# Reading an antibody interface on D-ribose pyranase

A phenylalanine ends the target sequence, D-ribose pyranase from Shouchella clausii, and its ring lies against the heavy chain of the starting antibody Fv. The rest of the site spans loops, parts of helices and strand residues.

Target sequence: MKKLGILNRDIARVLASLGHTDQIVIADCGLPIPSNVECIDLSIRLGVPNFVDVLTEVLADMEVELMMAATEVRTESPSIHQELENRQISIRYLPHDELKAETSKAKAIIRTGECAPYANVILRAGVIF

Starting antibody: VH: QVQLQESGPGLVKPSETLSLTCTVSGFLSGNTTIHWVRQAPGKGLEWLGVIIYAGATRYNTPFTSRLTISVDTSKNQFSLKLSSVTAADTAVYYCARKRHGALQHWGQGTLVTVSS VL: EIVLTQSPDFQSVTPKEKVTITCRASQSVEQYLHWYQQKPDQSPKLLIKHAYVLMSGIPSRFSGSGSGTDFTLTINSLEAEDAATYYCQQTYSEQLTFGQGTKLEIK

A model of the two together, with the target as the first chain:
């Protein structure tokens, strides 16, 4: 049998198309989605799926050189902040308004059901080699 | 948990082909990369090349005419072949897996001596 | 080819002192610069990636800084187990290169 990563076909397709420095977003349930960016909406209900589960699965299948997150997450959602820090990936923190502007560059935004405020991360693809 | 182990003959005669295998345990995806790095006795680290699990390769330029890196996905085994060896190719050979930008997981290395 | 030049090649140091190792790249590598530790007869161990991201299990006395062409690895209070050879390595180019190494010994 083939080795399986992420089963969601839309996510698998997007990850397979990433070049170096391309970006995707994993978003909480409240992040505004720019009209020019594909939204892969995984939300079922509030809290489901949660941000951390989706982040874990994406990082298993994607080479990431940089994460970007809102500076506000440090104080407003400390457990989400700690989960980001625990990945040993470089993190750049931006004010939330600047993070939102950066999401317009993303290839796709994966929307979760996460209810914690500011639980959003931009993932920049690393070199494949 | 990812583990890598190099294997192959410890002694190779000059002008012959050095052939090594790296066996990788744990989960592998199509984007997994395995790098080969060597270290001559008492010298520094020298990058040889990389293969993606899907089969694409990149080689360090001086080695492009002698080096072949390949993968057998049914066994999760990565192979290195270096042709026309000389004493200068005596080294410890490592395989390593890149994770999120850097070579995070390394095999224990295997010494290959080129000698008559 | 991007050449990484480390300084010093060798340093004998007293425990508890601060140690600084530099790595200079022949052209900008942005923050795609990583540090490895290698003890005798062991495989290299990744200490720091992307100039300053400390890997899990690495003591906090290790830190990294820099961007572009000039990078520094610092050990703030040297311990005896830190006697090793240290290498910088860049991944900015698809032609990966290592510095020549810096050997630290304990006085």
């Amino acid at each position: 049998m083939k080795k399986l990563g992420i089963l969601n076909r839309d996510i698998a397709r997007v990850l397979a198309s990433l070049g170096h420095t391309d970006q995707i977003v994993i978003a909480d349930c409240g992040l505004p989605i720019p009209s020019n960016v594909e939204c892969i909406d995984l939300s079922i209900r509030l809290g489901v799926p949660n941000f951390v589960d989706v982040l874990t699965e994406v990082l298993a299948d994607m080479e990431v050189e940089l994460m970007m997150a809102a500076t506000e997450v440090r104080t407003e959602s400390p457990s989400i902040h700690q989960e980001l820090e625990n990945r040993q990936i470089s993190i750049r923190y931006l004010p939330h308004d600047e993070l939102k502007a950066e999401t317009s560059k993303a290839k796709a935004i994966i929307r979760t059901g996460e209810c914690a405020p500011y639980a959003n991360v931009i993932l920049r693809a690393g070199v494949i080699f | 948990q990812v583990q890598l182990q190099e294997s192959g003959p410890g002694l190779v005669k000059p002008s012959e082909t050095l052939s090594l295998t790296c066996t990788v345990s744990g989960f592998l995806s199509g984007n997994t990369t395995i790098h080969w790095v060597r270290q001559a006795p008492g010298k520094g680290l020298e990058w040889l090349g990389v293969i993606i699990y899907a089969g694409a390769t990149r080689y360090n330029t001086p080695f492009t005419s002698r080096l072949t890196i390949s993968v057998d996905t049914s066994k999760n085994q990565f192979s290195l072949k270096l042709s026309s060896v000389t004493a200068a190719d005596t080294a410890v050979y490592y395989c390593a897996r890149k994770r999120h930008g850097a070579l995070q997981h390394w095999g224990q290395g295997t010494l290959v001596t080129v000698s008559s | 080819e991007i050449v990484l030049t480390q300084s010093p090649d060798f340093q004998s140091v007293t425990p508890k002192e601060k140690v600084t190792i530099t790595c200079r790249a022949s052209q900008s590598v942005e923050q795609y610069l990583h540090w490895y530790q290698q003890k005798p007869d062991q495989s290299p161990k990744l200490l720091i990636k992307h100039a300053y991201v400390l890997m899990s299990g690495i003591p906090s006395r290790f830190s990294g800084s820099g961007s572009g062409t000039d990078f520094t690895l610092t050990i703030n209070s040297l311990e005896a187990e830190d006697a090793a050879t240290y290498y910088c390595q860049q991944t900015y180019s698809e032609q990966l290169t290592f510095g020549q190494g810096t050997k630290l010994e304990i006085k």

All structures and outcomes here are model predictions, so experiments could show something different. Antibody residues carry H: for the heavy chain or L: for the light chain, and target residues have no prefix. Numbering runs sequentially along each chain, without an antibody numbering scheme. Each variant is made from and compared with the current lead, initially the starting antibody.

## Variant 1

H:N31 in CDR-H1 rests against I128, L:M55 in CDR-L2 meets Q88, and H:L28 has no stable partner. Could H:L28->D, H:N31->W and L:M55->L boost predicted binding?

No, they likely reduce it. The tryptophan keeps I128 and adds a backbone hydrogen bond to A60, but H:D28 only grazes K3. L:L55 scarcely reaches Q88, and L:V53 loses that residue too. Looser packing there may outweigh the gains, though no single edit can be blamed.

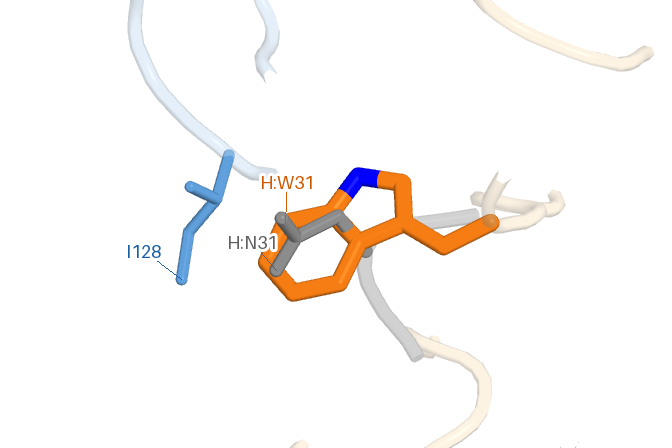
H:N31->W is shown near I128 with the old binder laid onto the new pose, the old side chain gray, the new one orange and the target blue. In every panel, a dashed line is a polar contact in that particular model; the text counts only contacts that most of the models share.

## Variant 2

H:R99 in CDR-H3 only brushes L59, A60 and E63. Would H:R99->Y make the binder better?

Probably, yes, by a slight predicted margin, and this variant becomes the current lead. The tyrosine hydrogen-bonds to the R87 backbone, while H:S29 gains a bond to the A60 backbone and H:F27 leaves L4. The small benefit may come from how the loops settle as much as from the tyrosine's own bond.

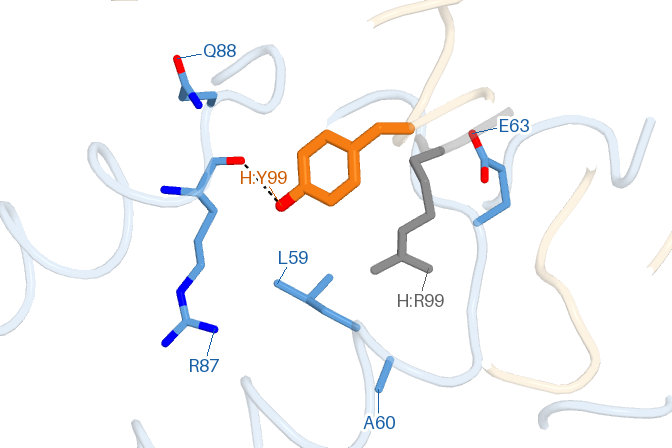
H:R99->Y is shown with L59, A60, E63, R87 and Q88.

## Variant 3

H:V50 in CDR-H2 lies against F129 and L:H50 against E65, while L:E94 in CDR-L3 makes no lasting contact. Do H:V50->W, L:H50->K and L:E94->F hurt binding?

Yes, predicted binding suffers badly, and the antibody can no longer be placed reliably. Tryptophan may crowd the space that valine leaves for F129, but there are no dependable contacts to confirm this.

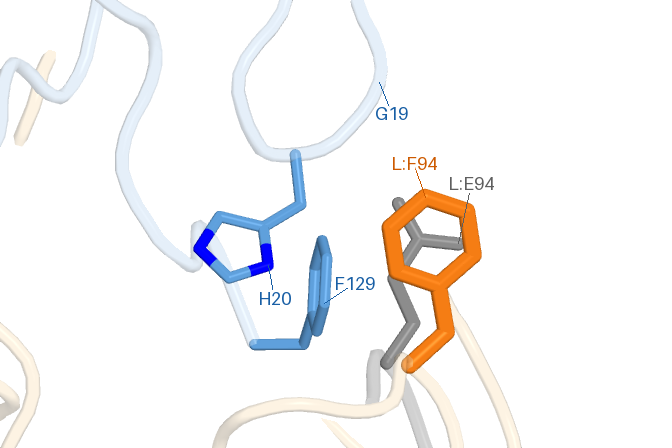
L:E94->F appears with G19, H20 and F129, the old binder overlaid on the new pose.

## Variant 4

H:I52 touches I128 and F129. H:H100 nestles among L59, E63, V64 and I89 and hydrogen-bonds to the V64 backbone. Are H:I52->Y and H:H100->L a gain-of-affinity pair?

No, predicted affinity falls sharply, and the modelled arrangement is uncertain. Leucine cannot reproduce histidine's side-chain hydrogen bond, and tyrosine adds bulk near F129. Either could contribute.

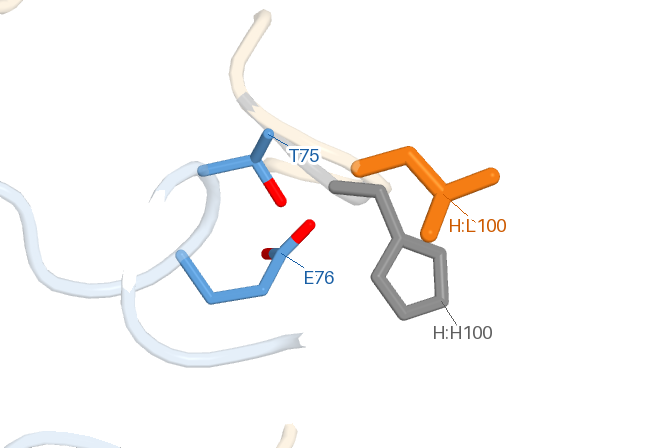
H:H100->L appears with T75 and E76, the old binder overlaid on the new pose.

## Variant 5

H:A56 in CDR-H2 borders F129, whereas H:L28 and H:Y53 have no consistent partners. Could H:L28->I, H:Y53->R and H:A56->S strengthen binding?

Yes, binding is predicted to improve, and all three edits enter the current lead. H:S56 still meets F129, H:R53 grazes target residue L4, and H:I28 stays unengaged. Serine adds polarity while remaining small, but these nearly unchanged contacts do not explain the gain.

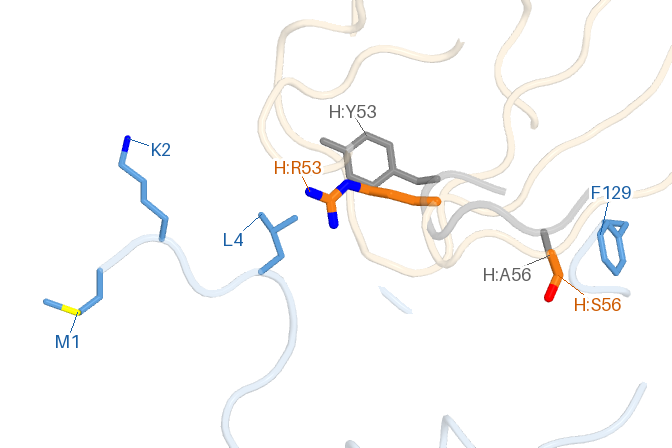
H:Y53->R and H:A56->S are shown with M1, K2, L4 and F129.

## Variant 6

H:N31 hydrogen-bonds to the backbone of D61, and H:Y99 to that of R87. Would H:N31->T and H:Y99->H make the binder better?

Probably not; it looks worse in the prediction. H:T31 only skims A60, D61 and I128, and H:H99 hardly reaches E63. The bond from H:S29 to A60 also disappears. Losing these backbone bonds together may cost more than new light-chain bonds to Q88 and S90 return.

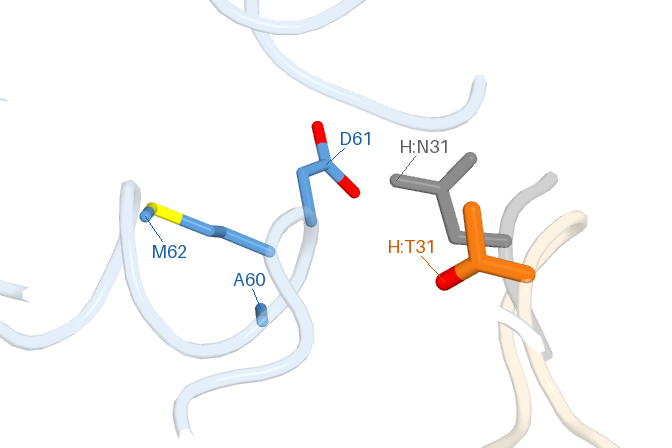
H:N31->T is shown with A60, D61 and M62.

## Variant 7

H:I52 sits against I128 and F129, H:T57 grazes F129, and L:S56 touches Q88 and bonds to it through its own backbone. Do H:I52->F, H:T57->V and L:S56->H hurt binding?

Yes, modelled binding weakens. H:F52 and L:H56 retain the old contacts, but H:V57 has no stable partner and H:K98 stops packing against F129. The larger ring may disturb the fit around F129, though it is not tested alone.

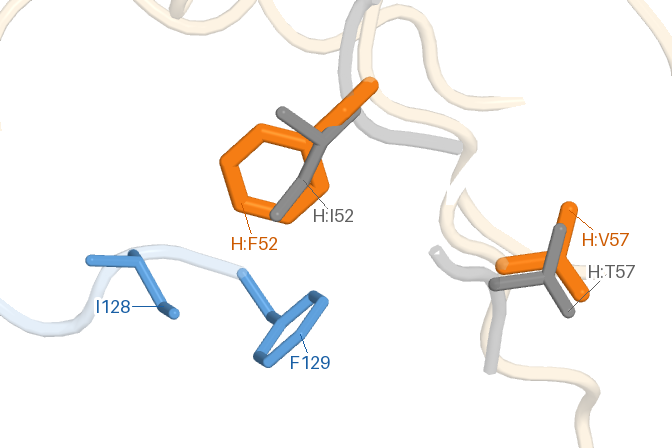
H:I52->F and H:T57->V are shown with I128 and F129.

## Variant 8

H:T33 in CDR-H1 flanks F129, and H:R53 brushes L4. Do H:T33->S and H:R53->Y bring a gain in affinity?

No, predicted affinity is about the same, so the current lead stays. Serine only skims I128 and F129, while tyrosine settles against L4. H:N31 trades its D61 bond for bonds to the L59 and M62 backbones, and H:Y99 releases R87. Gains and losses plausibly cancel.

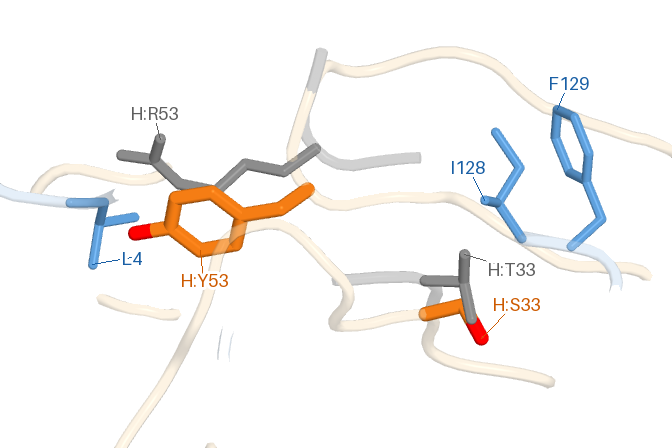
H:T33->S and H:R53->Y are shown with L4, I128 and F129.

## Variant 9

H:S29 bonds to the A60 backbone, H:H100 bonds to the L59 and V64 backbones, and L:S56 meets Q88. Could H:S29->V, H:H100->W and L:S56->T boost binding?

No, a large loss is predicted, with no trustworthy placement on the target. Valine lacks serine's hydroxyl, and tryptophan may be too large for the histidine's niche, but their effects cannot be separated.

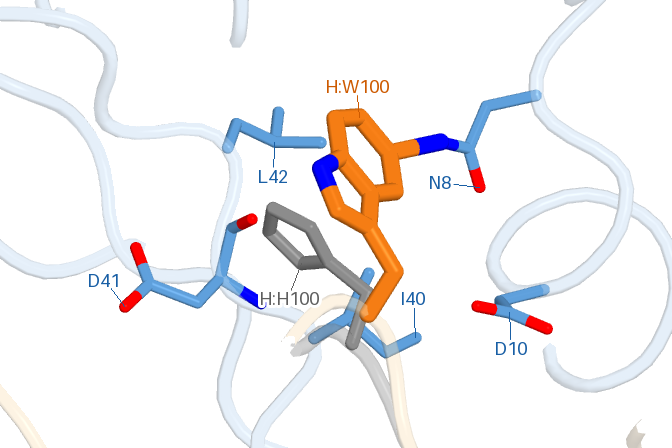
H:H100->W appears with N8, D10, I40, D41 and L42, the old binder overlaid on the new pose.

## Variant 10

H:T33 contacts F129, and L:V53 in CDR-L2 contacts S90. Would H:T33->S and L:V53->I make the binder better?

Probably not; predicted binding looks unchanged, and neither edit is kept. Both new residues retain their partners, suggesting room for one carbon less at the first position and one more at the second. H:Y99 again loses its R87 bond without a net penalty, so that bond seems dispensable.

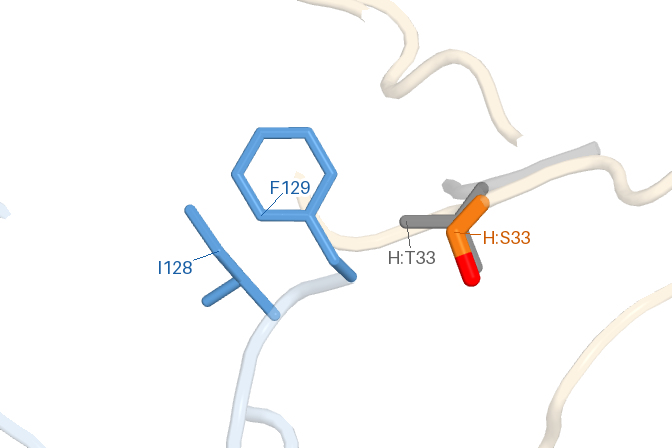
H:T33->S is shown with I128 and F129.

## Variant 11

H:I28 has no regular contact, while H:Y99 reaches the R87 backbone. Do H:I28->L and H:Y99->I hurt binding?

Yes, they hurt predicted binding. H:L28 remains unengaged, and H:I99 merely brushes E63. H:S29 and H:N31 lose their bonds to A60 and D61, although H:F27 gains packing along K2 to L4. A branched, nonpolar residue at H:99 may unsettle the neighbouring polar contacts.

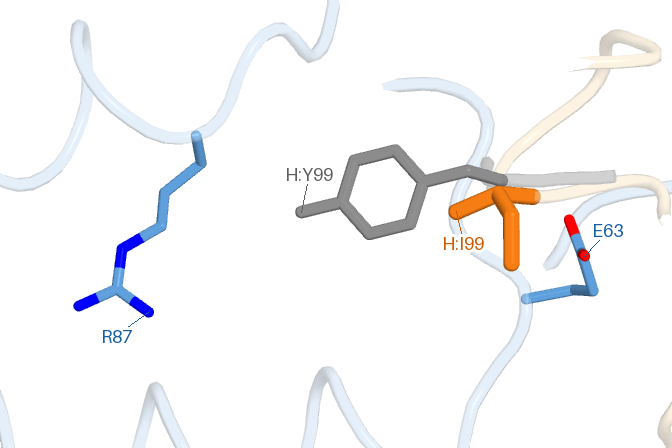
H:Y99->I is shown with E63 and R87.

## Variant 12

H:G30 in CDR-H1 has neither a side chain nor a persistent contact. Is H:G30->R a gain-of-affinity substitution?

No, computed affinity is essentially unchanged, and the current lead stands. The arginine only grazes D61, while contacts elsewhere come and go. The position seems to have room for a long side chain, which finds little to hold in this version of the loop.

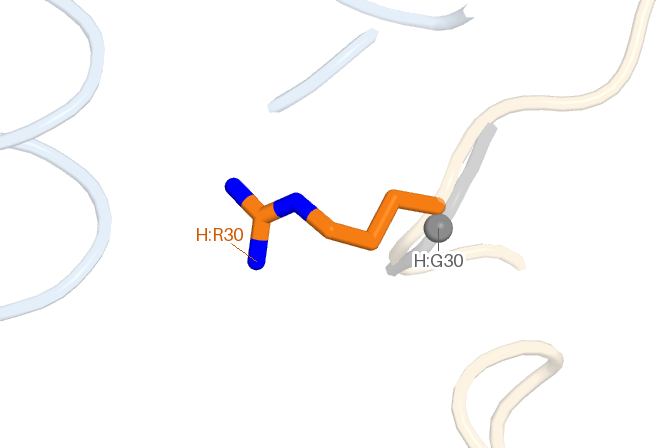
H:G30->R is shown with no target residue near enough to draw.

## Variant 13

H:R53 lightly touches L4, and H:S56 lies beside F129. Could the reversions H:R53->Y and H:S56->A boost binding?

No, they are expected to reduce it. Alanine still meets F129, but tyrosine finds no stable partner, H:I52 loses I128, and H:H100 loses its bond to L59. Since variant 8 tolerates the same tyrosine, losing H:S56 is the likelier cause, although that comparison also involves an edit at H:33.

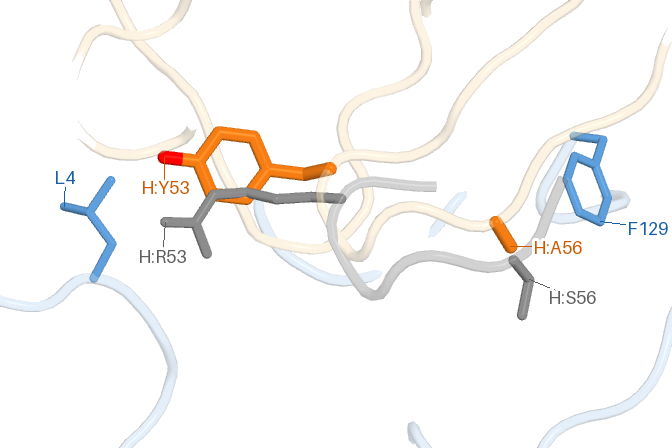
H:S56->A and H:R53->Y are shown with L4 and F129.

## Variant 14

H:N31 bonds to the D61 backbone, H:R58 lies against F129, and H:A54 has no fixed partner. Would H:N31->R, H:A54->S and H:R58->K make the binder better?

Probably not; the prediction stays level, and the edits are left behind. H:R31 preserves the D61 bond and reaches L15, H:K58 still meets F129, and H:S54 stays unengaged. The replacements appear to do much the same jobs as the originals.

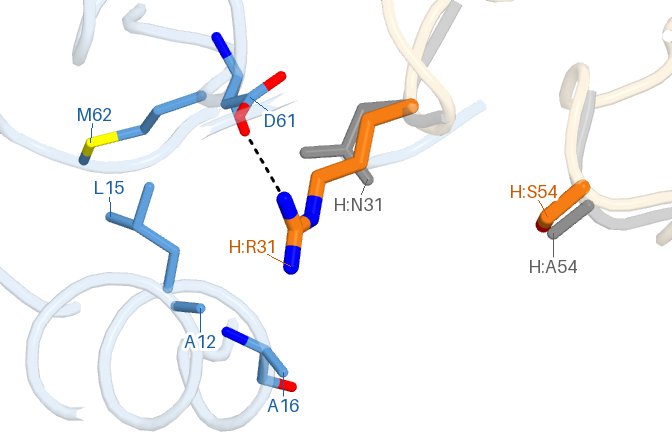
H:N31->R and H:A54->S are shown with A12, L15, A16, D61 and M62.

## Variant 15

H:T33 touches F129, H:H100 bonds to the L59 and V64 backbones, and L:S56 contacts Q88. Do H:T33->I, H:H100->I and L:S56->H hurt binding?

Yes, severely in the prediction, and no dependable complex emerges. Leucine, tryptophan and isoleucine at H:100 all accompany large losses, which suggests that the niche favors histidine's compact polar ring. Each comes with other edits, however.

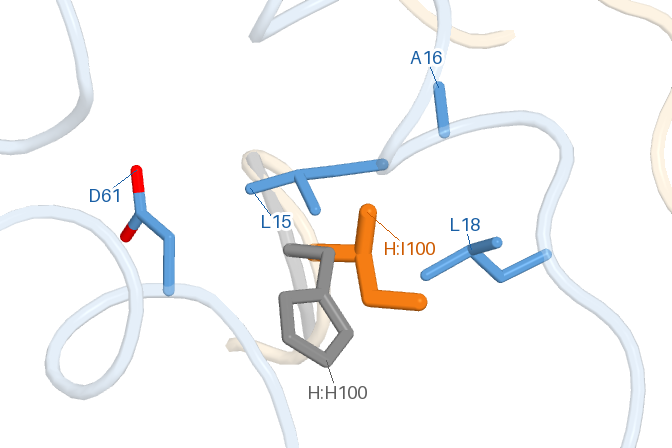
H:H100->I appears with L15, A16, L18 and D61, the old binder overlaid on the new pose.

## Variant 16

The amide of H:N31 hydrogen-bonds to the D61 backbone. Is H:N31->R on its own a gain-of-affinity substitution?

No, predicted affinity holds level, and the current lead keeps asparagine. Arginine maintains the bond and also lies against D61. As in variant 14, one hydrogen-bond donor seems to stand in for another, and the added charge forms no salt bridge.

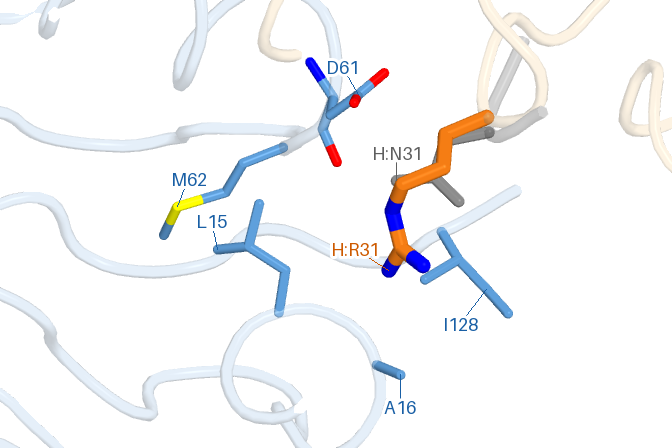
H:N31->R is shown with L15, A16, D61, M62 and I128.

## Variant 17

L:Y32 in CDR-L1 both rests against E65 and hydrogen-bonds to it. Could L:Y32->K boost predicted binding?

No, it likely reduces it. Lysine forms a salt bridge with E65, but the ring's packing goes, as do heavy-chain bonds to the A60 and R87 backbones. Pairing charges means partly stripping them of water, and in this setting the bridge may not repay the combined costs.

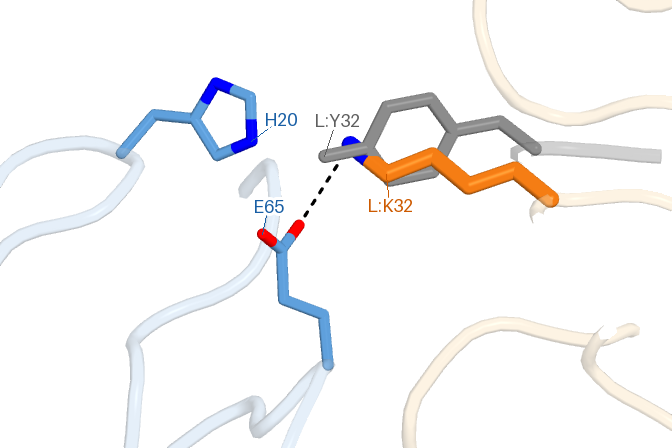
L:Y32->K is shown with target residues H20 and E65.

## Variant 18

In CDR-H1, H:G30 is unengaged, H:N31 bonds to the D61 backbone, and H:T33 flanks F129. Would H:G30->R, H:N31->T and H:T33->S make the binder better?

Probably, yes. Predicted binding improves, and this variant becomes the current lead. H:R30 hydrogen-bonds to the L15 and D61 backbones, H:T31 fits against M62 and I128, and H:S33 bonds to the I128 backbone while keeping F129.

Each edit has already appeared in a level or worse variant, so they may cooperate. Arginine seems to take over the D61 bond, leaving threonine free to serve as a packing residue.

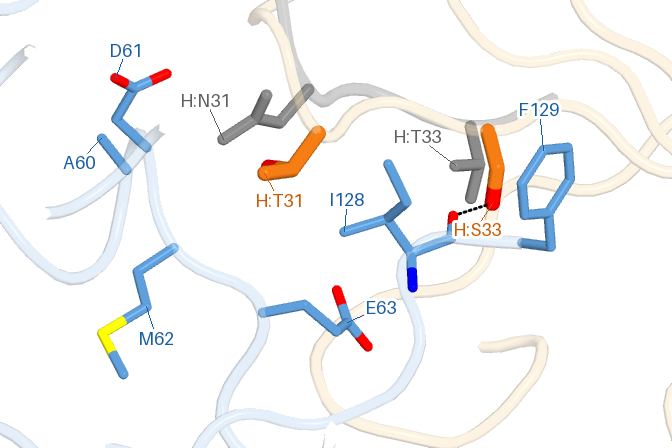
H:N31->T and H:T33->S are shown with A60 to E63, I128 and F129.

## Variant 19

H:Y99 now only grazes E63, while L:Y32 hydrogen-bonds to target residues H20 and E65. Do H:Y99->R and L:Y32->K hurt binding?

No, they help slightly in the prediction, and both are kept. H:R99 bonds to the L59 backbone, L:K32 forms a salt bridge with E65, and L:K49 and L:V53 gain packing against Q88.

Earlier single edits favor tyrosine at both positions, so context seems to matter. With the R87 bond already gone, H:99 may have little to lose, but neither edit can take the credit alone.

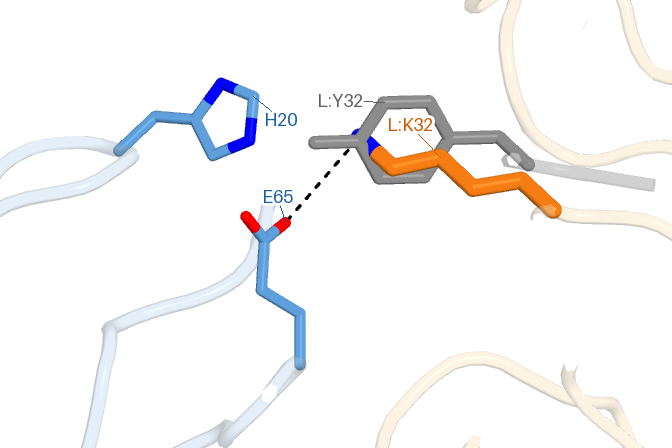
L:Y32->K is shown beside target residues H20 and E65.

## The resulting design

Variant 19 is the best overall. It is predicted to bind far better than the starting antibody, and its interface is modelled with confidence. It carries H:L28->I, H:G30->R, H:N31->T, H:T33->S, H:Y53->R, H:A56->S and L:Y32->K, with H:99 back at its original arginine.

Final antibody: VH: QVQLQESGPGLVKPSETLSLTCTVSGFISRTTSIHWVRQAPGKGLEWLGVIIRAGSTRYNTPFTSRLTISVDTSKNQFSLKLSSVTAADTAVYYCARKRHGALQHWGQGTLVTVSS VL: EIVLTQSPDFQSVTPKEKVTITCRASQSVEQKLHWYQQKPDQSPKLLIKHAYVLMSGIPSRFSGSGSGTDFTLTINSLEAEDAATYYCQQTYSEQLTFGQGTKLEIK

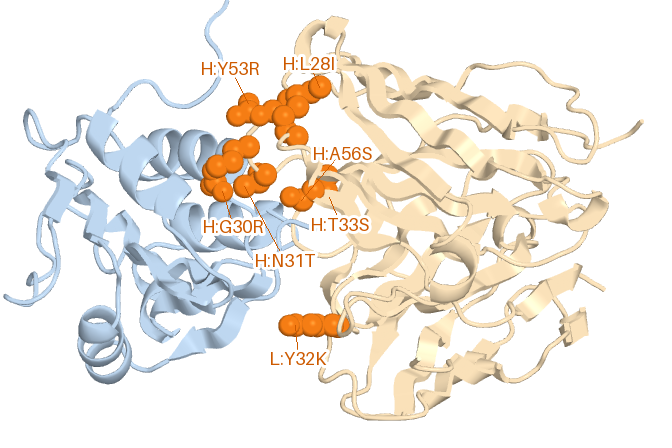
The whole final complex shows the target in pale blue, the binder in pale orange and the side chains that differ from the start as orange spheres.

## What this target wants from a binder

The predictions favor a close fit around the target's terminal I128 and F129. Aliphatic H:V50 and H:I52, small polar H:S33 and H:S56, and a long arginine or lysine at H:58 surround the ring, while H:K98 hydrogen-bonds to the V127 and F129 backbones.

Along L59 to V64, they favor side chains that can bond to the target's backbone. Histidine at H:100 appears central, supported by H:R99 and by the H:G101 backbone bond to E63. Nearby, H:R30 and H:T31 do best in combination with H:S33, with the arginine finally lying against L15 and A16 and the threonine against M62 and I128.

On the light chain, E65 wants a polar partner at L:32, either tyrosine or lysine depending on the surrounding design. L:K49, L:V53 and L:M55 cover Q88, and L:Y52 hydrogen-bonds to S90.

The predictions argue against replacing H:H100, putting large aromatics at H:50 or H:52, or using histidine or isoleucine at H:99, though all of these warnings come from combined edits. They favor judging neighbouring residues together, since an added hydrogen bond or salt bridge does not by itself ensure better predicted binding.